Mutations in a minibinder against hemerythrin

The surface covered by this 69-residue minibinder was a patch of helices and adjoining loops on hemerythrin, an iron-containing oxygen carrier from Protostomia. The loops presented aromatic side chains and a methionine, with polar and charged residues nearby.

Target sequence: MVNYAVPEPYRWETSFMVFYERLDDEHKGLFQSLFSIGTNRDSKAALKKCQDLMVGHFNYEQGIMSRANYSGFKEHKEIHDGFIAHLSKLTTPVSDEEVFYCKNWLAQHIKNIDFAYRGKL

Starting binder sequence: QPSNEAVFSKMVQKNGPEKLLKMFEKSPEKFLKSFKKKFKKRYGEPSDSDEEIMAFLKKNMPLVKEMLQ

The two are predicted to dock like this:
């Protein structure tokens, strides 16, 4: 696994492109939702939105992988399930350390894990 | 520009990374014409200049090279 830069300011950049339009659009939304919990650490609504967007995105992405018979699907889903479990334990105010962990997780996940499915779905 | 990203992504999907890279390297200007034709079909006339679109293409072509690794 490579340790990729976390963008500052925290937003989706074209370096994160996976070349599937809806997946890239959903990734942009995830960056925005993590930025929002970082700037609204007391907001239960912002945290709930991030959790919901993450679940919805992972379900859609996994559906694409499953329909394509993507060989990495099982391992990829396990990674998603672990992060969803982590997110479900968060409470407000979300600490600075937890905000950074989630921001870093998304950046690393896209470039280390999602990139493997480029051209194969 | 989200529209540029969508058109570029579609061209990569349709051609595959190796062919797309060869097309661009052979003639960036011809590739630009093809890109604009696909853009127009989906979105109408691009608001970006040819120079801006070419800059976008050049900035993002390394991502396509990475897919071949």

At the start, the target's Phe19 was surrounded by Phe8, Ser9, Val12 and Gln13 from binder helix 1 and by Leu63, Val64 and Met67 from helix 4. The binder's Glu5, Arg42 and Glu66 formed salt bridges with the target's Lys28, Glu21 and Arg118, respectively. All structures and outcomes were computed, with each verdict resting on how a predicted interface scored and none on a measurement. Each trial made one mutation in the parent sequence, meaning the best design up to that point, and was judged against it.

In trial 1, K38E in helix 3 left predicted binding about the same. Neither lysine nor glutamate held a steady contact with the target, which probably explained why the charge reversal was tolerated. Elsewhere, the binder's Phe8 gained a contact with the target's Met17, to no evident benefit.

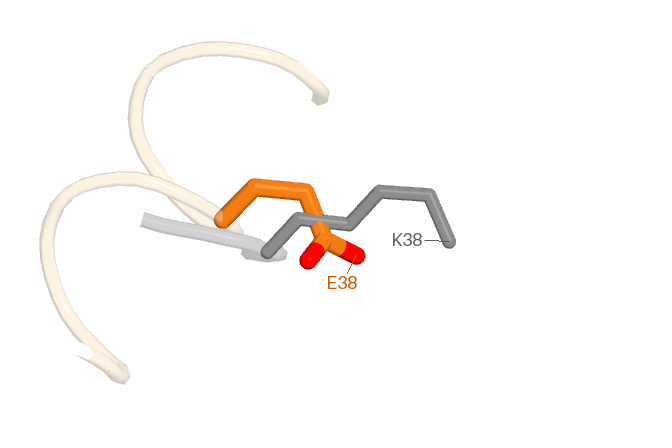
Close-up of K38E, with the old side chain gray and the new one orange; target residues, blue where drawn, are too distant to appear here. Dashes in these pictures mark polar contacts in a single prediction; the text follows the consensus of the predictions, so the two can differ.

K59E in helix 4, tested in trial 2, came out behind in the prediction. Lys59 had only grazed the target's Thr14, and the glutamate found no lasting partner in this sequence. The loss of so faint a contact did little to explain the result.

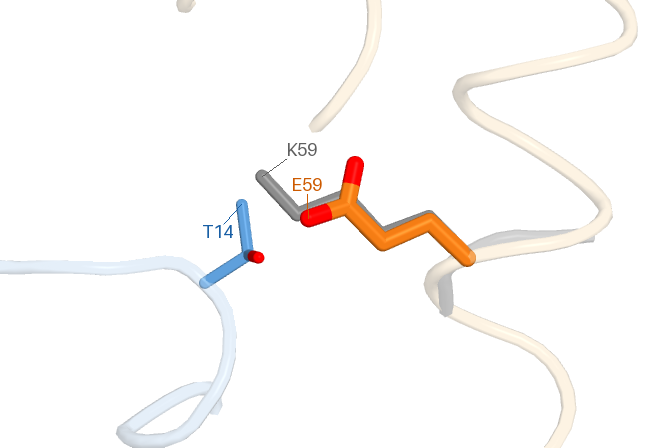
K59E beside the target's Thr14.

Trial 3 introduced P2I at the start of helix 1 and was inferior by the score. Proline had brushed the target's Lys28, whereas the isoleucine variant could not be placed on the target with confidence, leaving the cause uncertain.

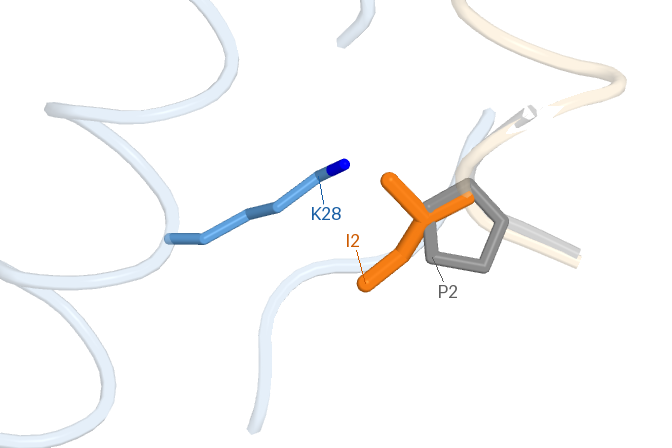
P2I with the target's Lys28.

In trial 4, E66A in helix 4 was expected to reduce affinity. Glu66 had formed a salt bridge with the target's Arg118, which the short, uncharged alanine scarcely reached. Losing that charge pair was the likely cost.

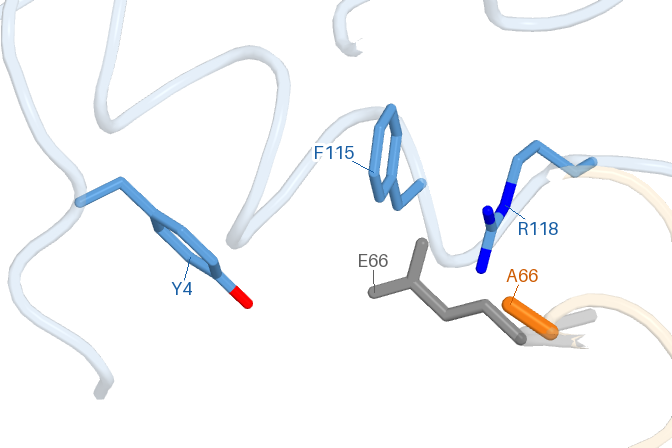
E66A with the target's Tyr4, Phe115 and Arg118.

Y43S in helix 3 scored about level with the parent sequence in trial 5. Tyrosine had made only glancing contact with the target's Glu21, and serine made none that persisted, suggesting that the ring contributed little. Elsewhere, the binder's Phe8 picked up the target's Met17, while the binder's Glu5 lost its salt bridge to the target's Lys28.

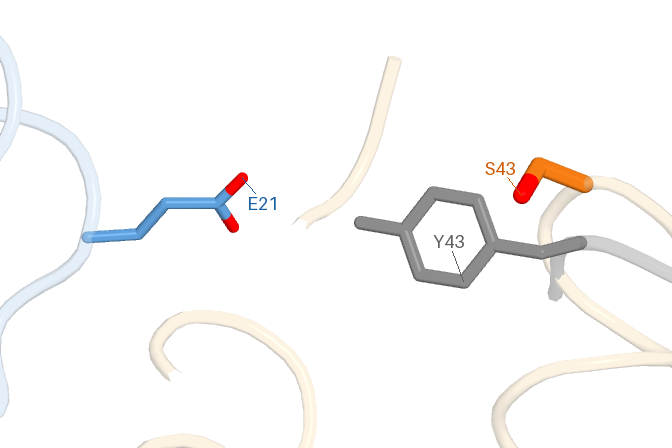
Y43S near the target's Glu21.

Trial 6 placed N60M in helix 4 and was predicted to boost binding. Asn60 had hydrogen-bonded to the target's Thr14, whereas methionine lay against both Thr14 and Met17. The binder's Lys59 and Leu63 also settled against that threonine, while its Glu5 lost contact with it. At the target's Phe19, the binder gave up a backbone hydrogen bond from Ser9 and packing from Gln13. A flexible, nonpolar side chain plausibly suited the threonine methyl group and the neighbouring methionine well enough to outweigh these losses. N60M was carried forward.

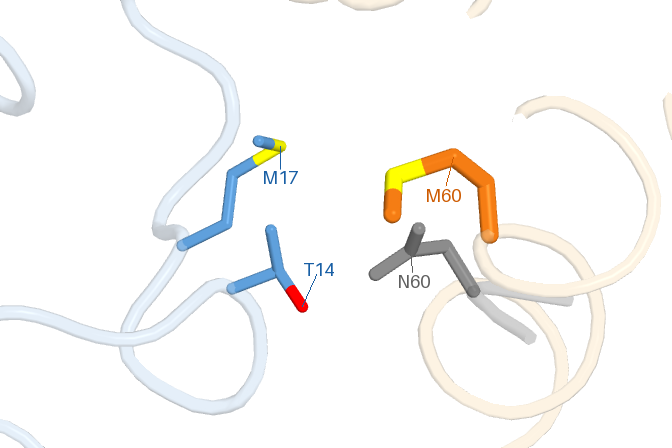
N60M with the target's Thr14 and Met17.

In trial 7, V12F in helix 1 made no appreciable difference to the prediction. Phenylalanine kept valine's contact with the target's Phe19 and extended to Gly119. However, the binder's Met60 and Leu63 lost their contacts with the target's Met17 and Thr14, respectively, so a gain on one helix may have been offset on the other.

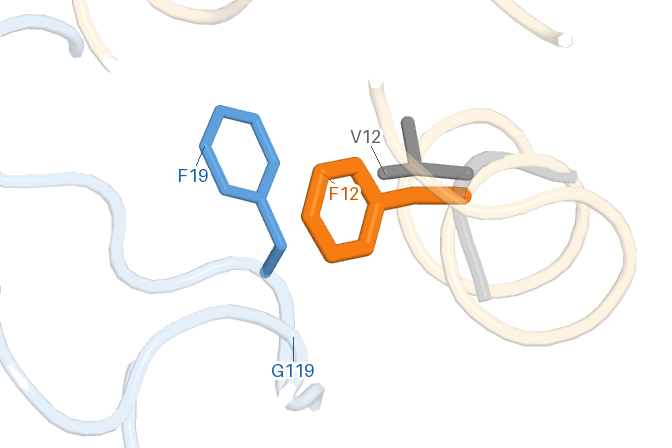
V12F with the target's Phe19 and Gly119.

Trial 8 applied K59E to the parent sequence containing Met60, and it came out ahead in the prediction. Lys59 had been resting against the target's Thr14, and glutamate replaced that contact with a hydrogen bond, for which a carboxylate and a threonine hydroxyl are well matched. The same mutation had been unfavorable beside Asn60, so Met60 probably seated this part of helix 4 where the bond could form. K59E joined N60M in the parent sequence.

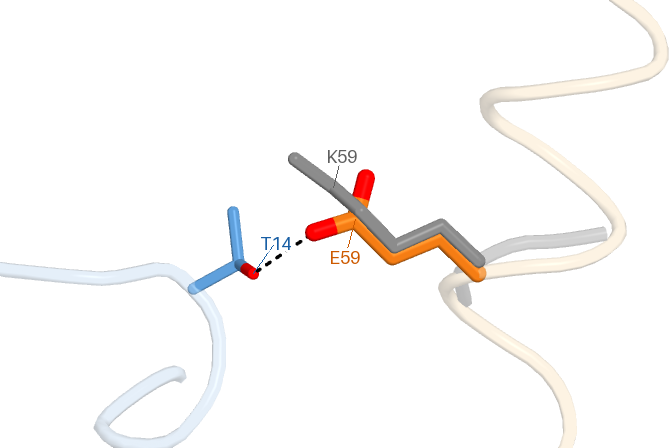
K59E and the target's Thr14.

With P2R in trial 9, expected affinity was essentially unchanged. Proline's faint contact with the target's Lys28 gave way to arginine lying against the target's Asp25. Despite the opposite charges, no salt bridge appeared, and proline was retained.

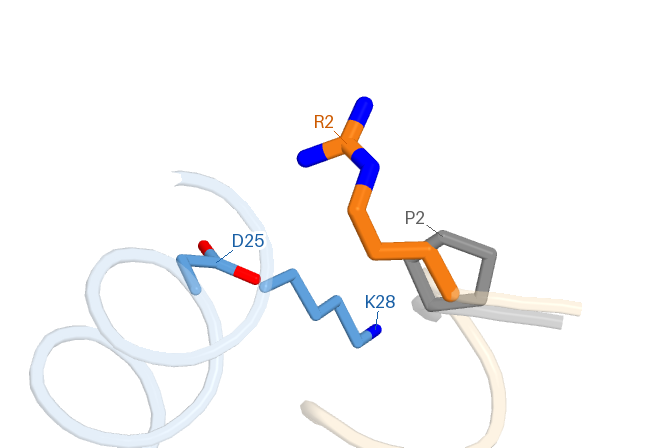
P2R with the target's Asp25 and Lys28.

In trial 10, E5Y in helix 1 was predicted to diminish binding sharply. Glu5 had lain against the target's Trp12 and Met17 while pairing with Lys28. Tyrosine touched the target's Thr14 and Met17 but lost both the tryptophan contact and the salt bridge, and the binder's Glu59 lost its hydrogen bond to that threonine. The bulky, neutral ring seemed both to remove useful interactions and to disturb one made by helix 4.

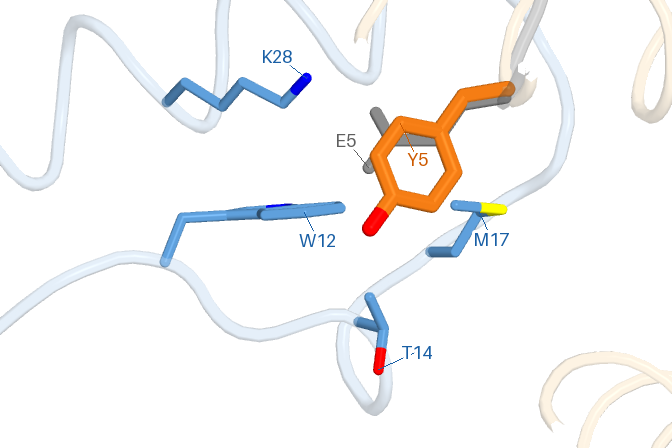
E5Y among the target's Trp12, Thr14, Met17 and Lys28.

M23Q in helix 2, the mutation of trial 11, was neutral by the score. Neither methionine nor the more polar glutamine engaged the target consistently, as befitted a position outside the interface.

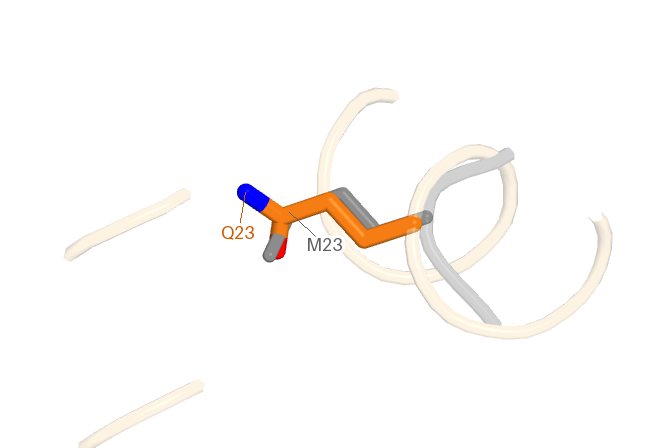
M23Q, with no target residue near enough to draw.

In trial 12, D48Q left the prediction about where it had been. This binder loop residue had no stable contact with the target before or after, so its negative charge apparently mattered little.

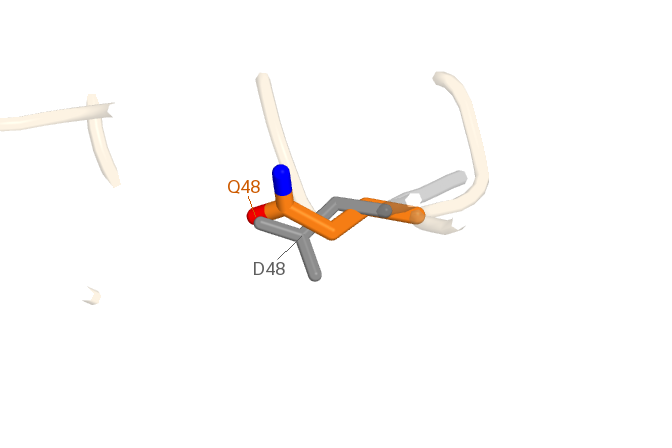
D48Q, with no target residue within drawing distance.

Trial 13 made Q13N in helix 1, which was expected to enhance affinity. Like glutamine, asparagine hydrogen-bonded to the backbone of the target's Phe19 and leaned against Tyr20. The only contact change was that the binder's Leu63 left the target's Phe19, so the contacts did not explain the gain. Possibly the shorter amide made the same bond with less flexibility to give up. Q13N was added to the parent sequence.

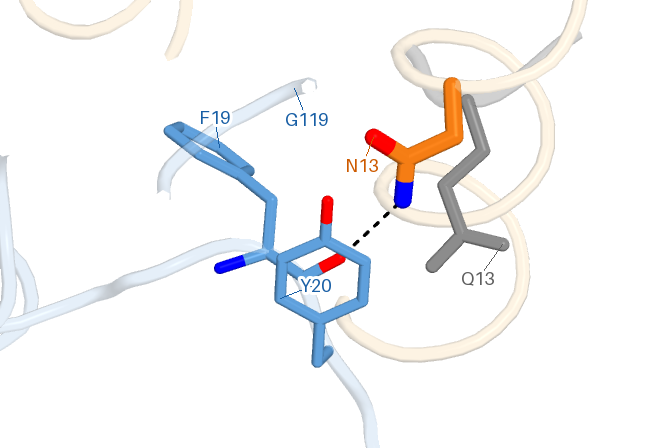
Q13N with the target's Phe19, Tyr20 and Gly119.

M60K, in trial 14, was far inferior by the score. Lysine reached from helix 4 to the same target residues as methionine, Thr14 and Met17, so the difference presumably lay in its chemistry. Its hydrocarbon stem could imitate methionine, but its charged tip would be costly to shield from water on a largely nonpolar spot.

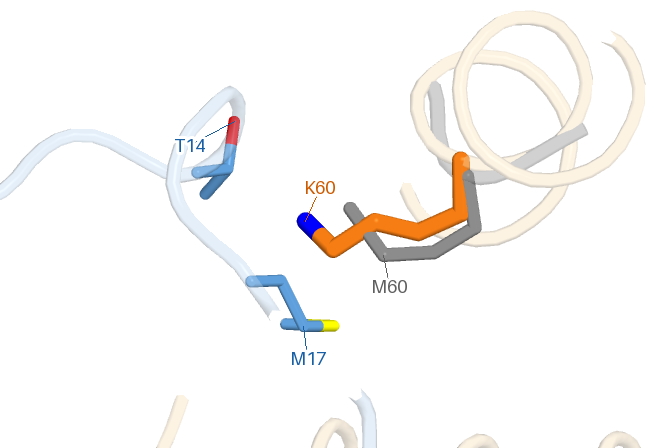
M60K with the target's Thr14 and Met17.

In trial 15, S9F in helix 1 came out far behind in the prediction. The small serine had sat against the target's Phe19, and with phenylalanine no reliable arrangement of the complex emerged. There may have been no room for a ring so near the middle of the interface, although the uncertain structure could not confirm a clash.

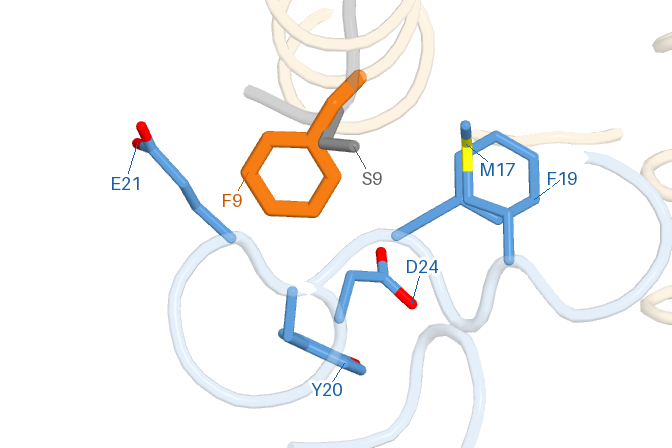
S9F among the target's Met17, Phe19, Tyr20, Glu21 and Asp24.

Trial 16 tested N13M, which was expected to reduce affinity greatly. Methionine spread from helix 1 over the target's Phe19, Tyr20 and Gly119, but it could not donate the hydrogen bond that asparagine had made to the Phe19 backbone. Both amides tried here had made that bond, suggesting that it was worth more than broader nonpolar contact.

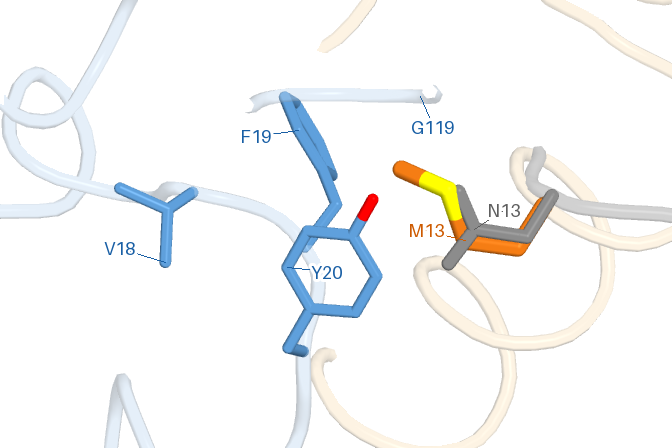
N13M with the target's Val18, Phe19, Tyr20 and Gly119.

In trial 17, F8L in helix 1 scored on a par with the parent sequence and was not kept. Phe8 had rested against the target's Phe19, which the smaller leucine only skimmed. The binder's Met60 gained a contact with that ring and may have compensated.

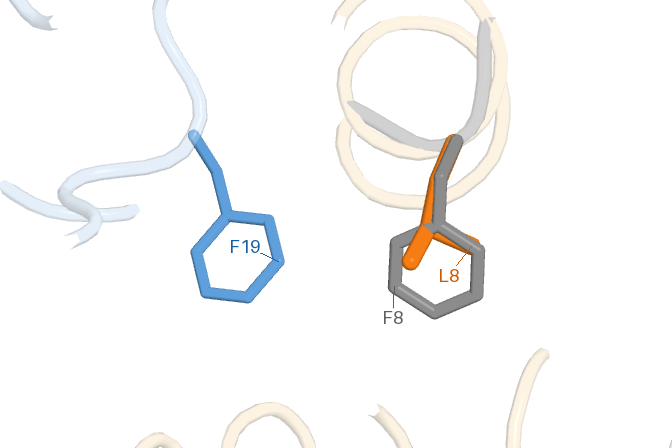
F8L beside the target's Phe19.

The best design overall was the one from trial 13, carrying Q13N, K59E and N60M. It was far superior to the starting design by the score, and its interface was predicted with confidence.

Final binder sequence: QPSNEAVFSKMVNKNGPEKLLKMFEKSPEKFLKSFKKKFKKRYGEPSDSDEEIMAFLKEMMPLVKEMLQ

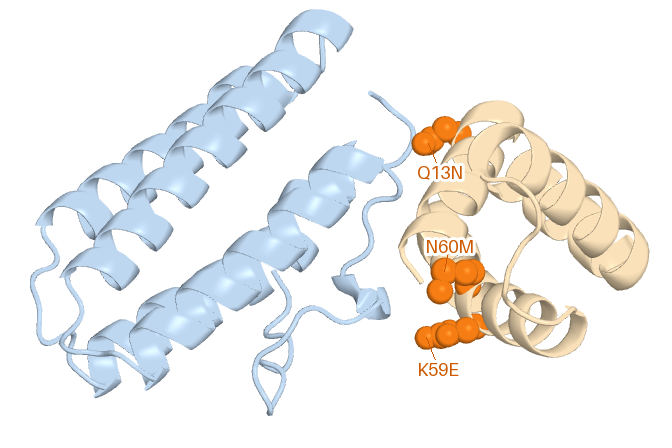
The whole final complex, with the target pale blue, the binder pale orange and the side chains changed by Q13N, K59E and N60M as orange spheres.

Taken together, the predictions favored a binder that enclosed the target's Phe19, here with Phe8, Ser9, Val12 and Met67, and bonded to its backbone through an amide at binder position 13, preferably asparagine. Over the target's Thr14 and Met17 they favored a flexible, nonpolar methionine at binder position 60, with a hydrogen-bonding glutamate at 59 that helped only once that methionine was present. They also favored keeping glutamates at binder positions 5 and 66, opposite the target's Lys28 and Arg118. The binder changes to avoid were an aromatic ring at 5 or 9, a nonpolar replacement for the amide at 13, a positive charge at 60, alanine at 66 and isoleucine at 2. Leucine at 8, phenylalanine at 12 and arginine at 2 were tolerated without predicted gain, as were the mutations at 23, 38, 43 and 48, where the binder made little or no contact with the target.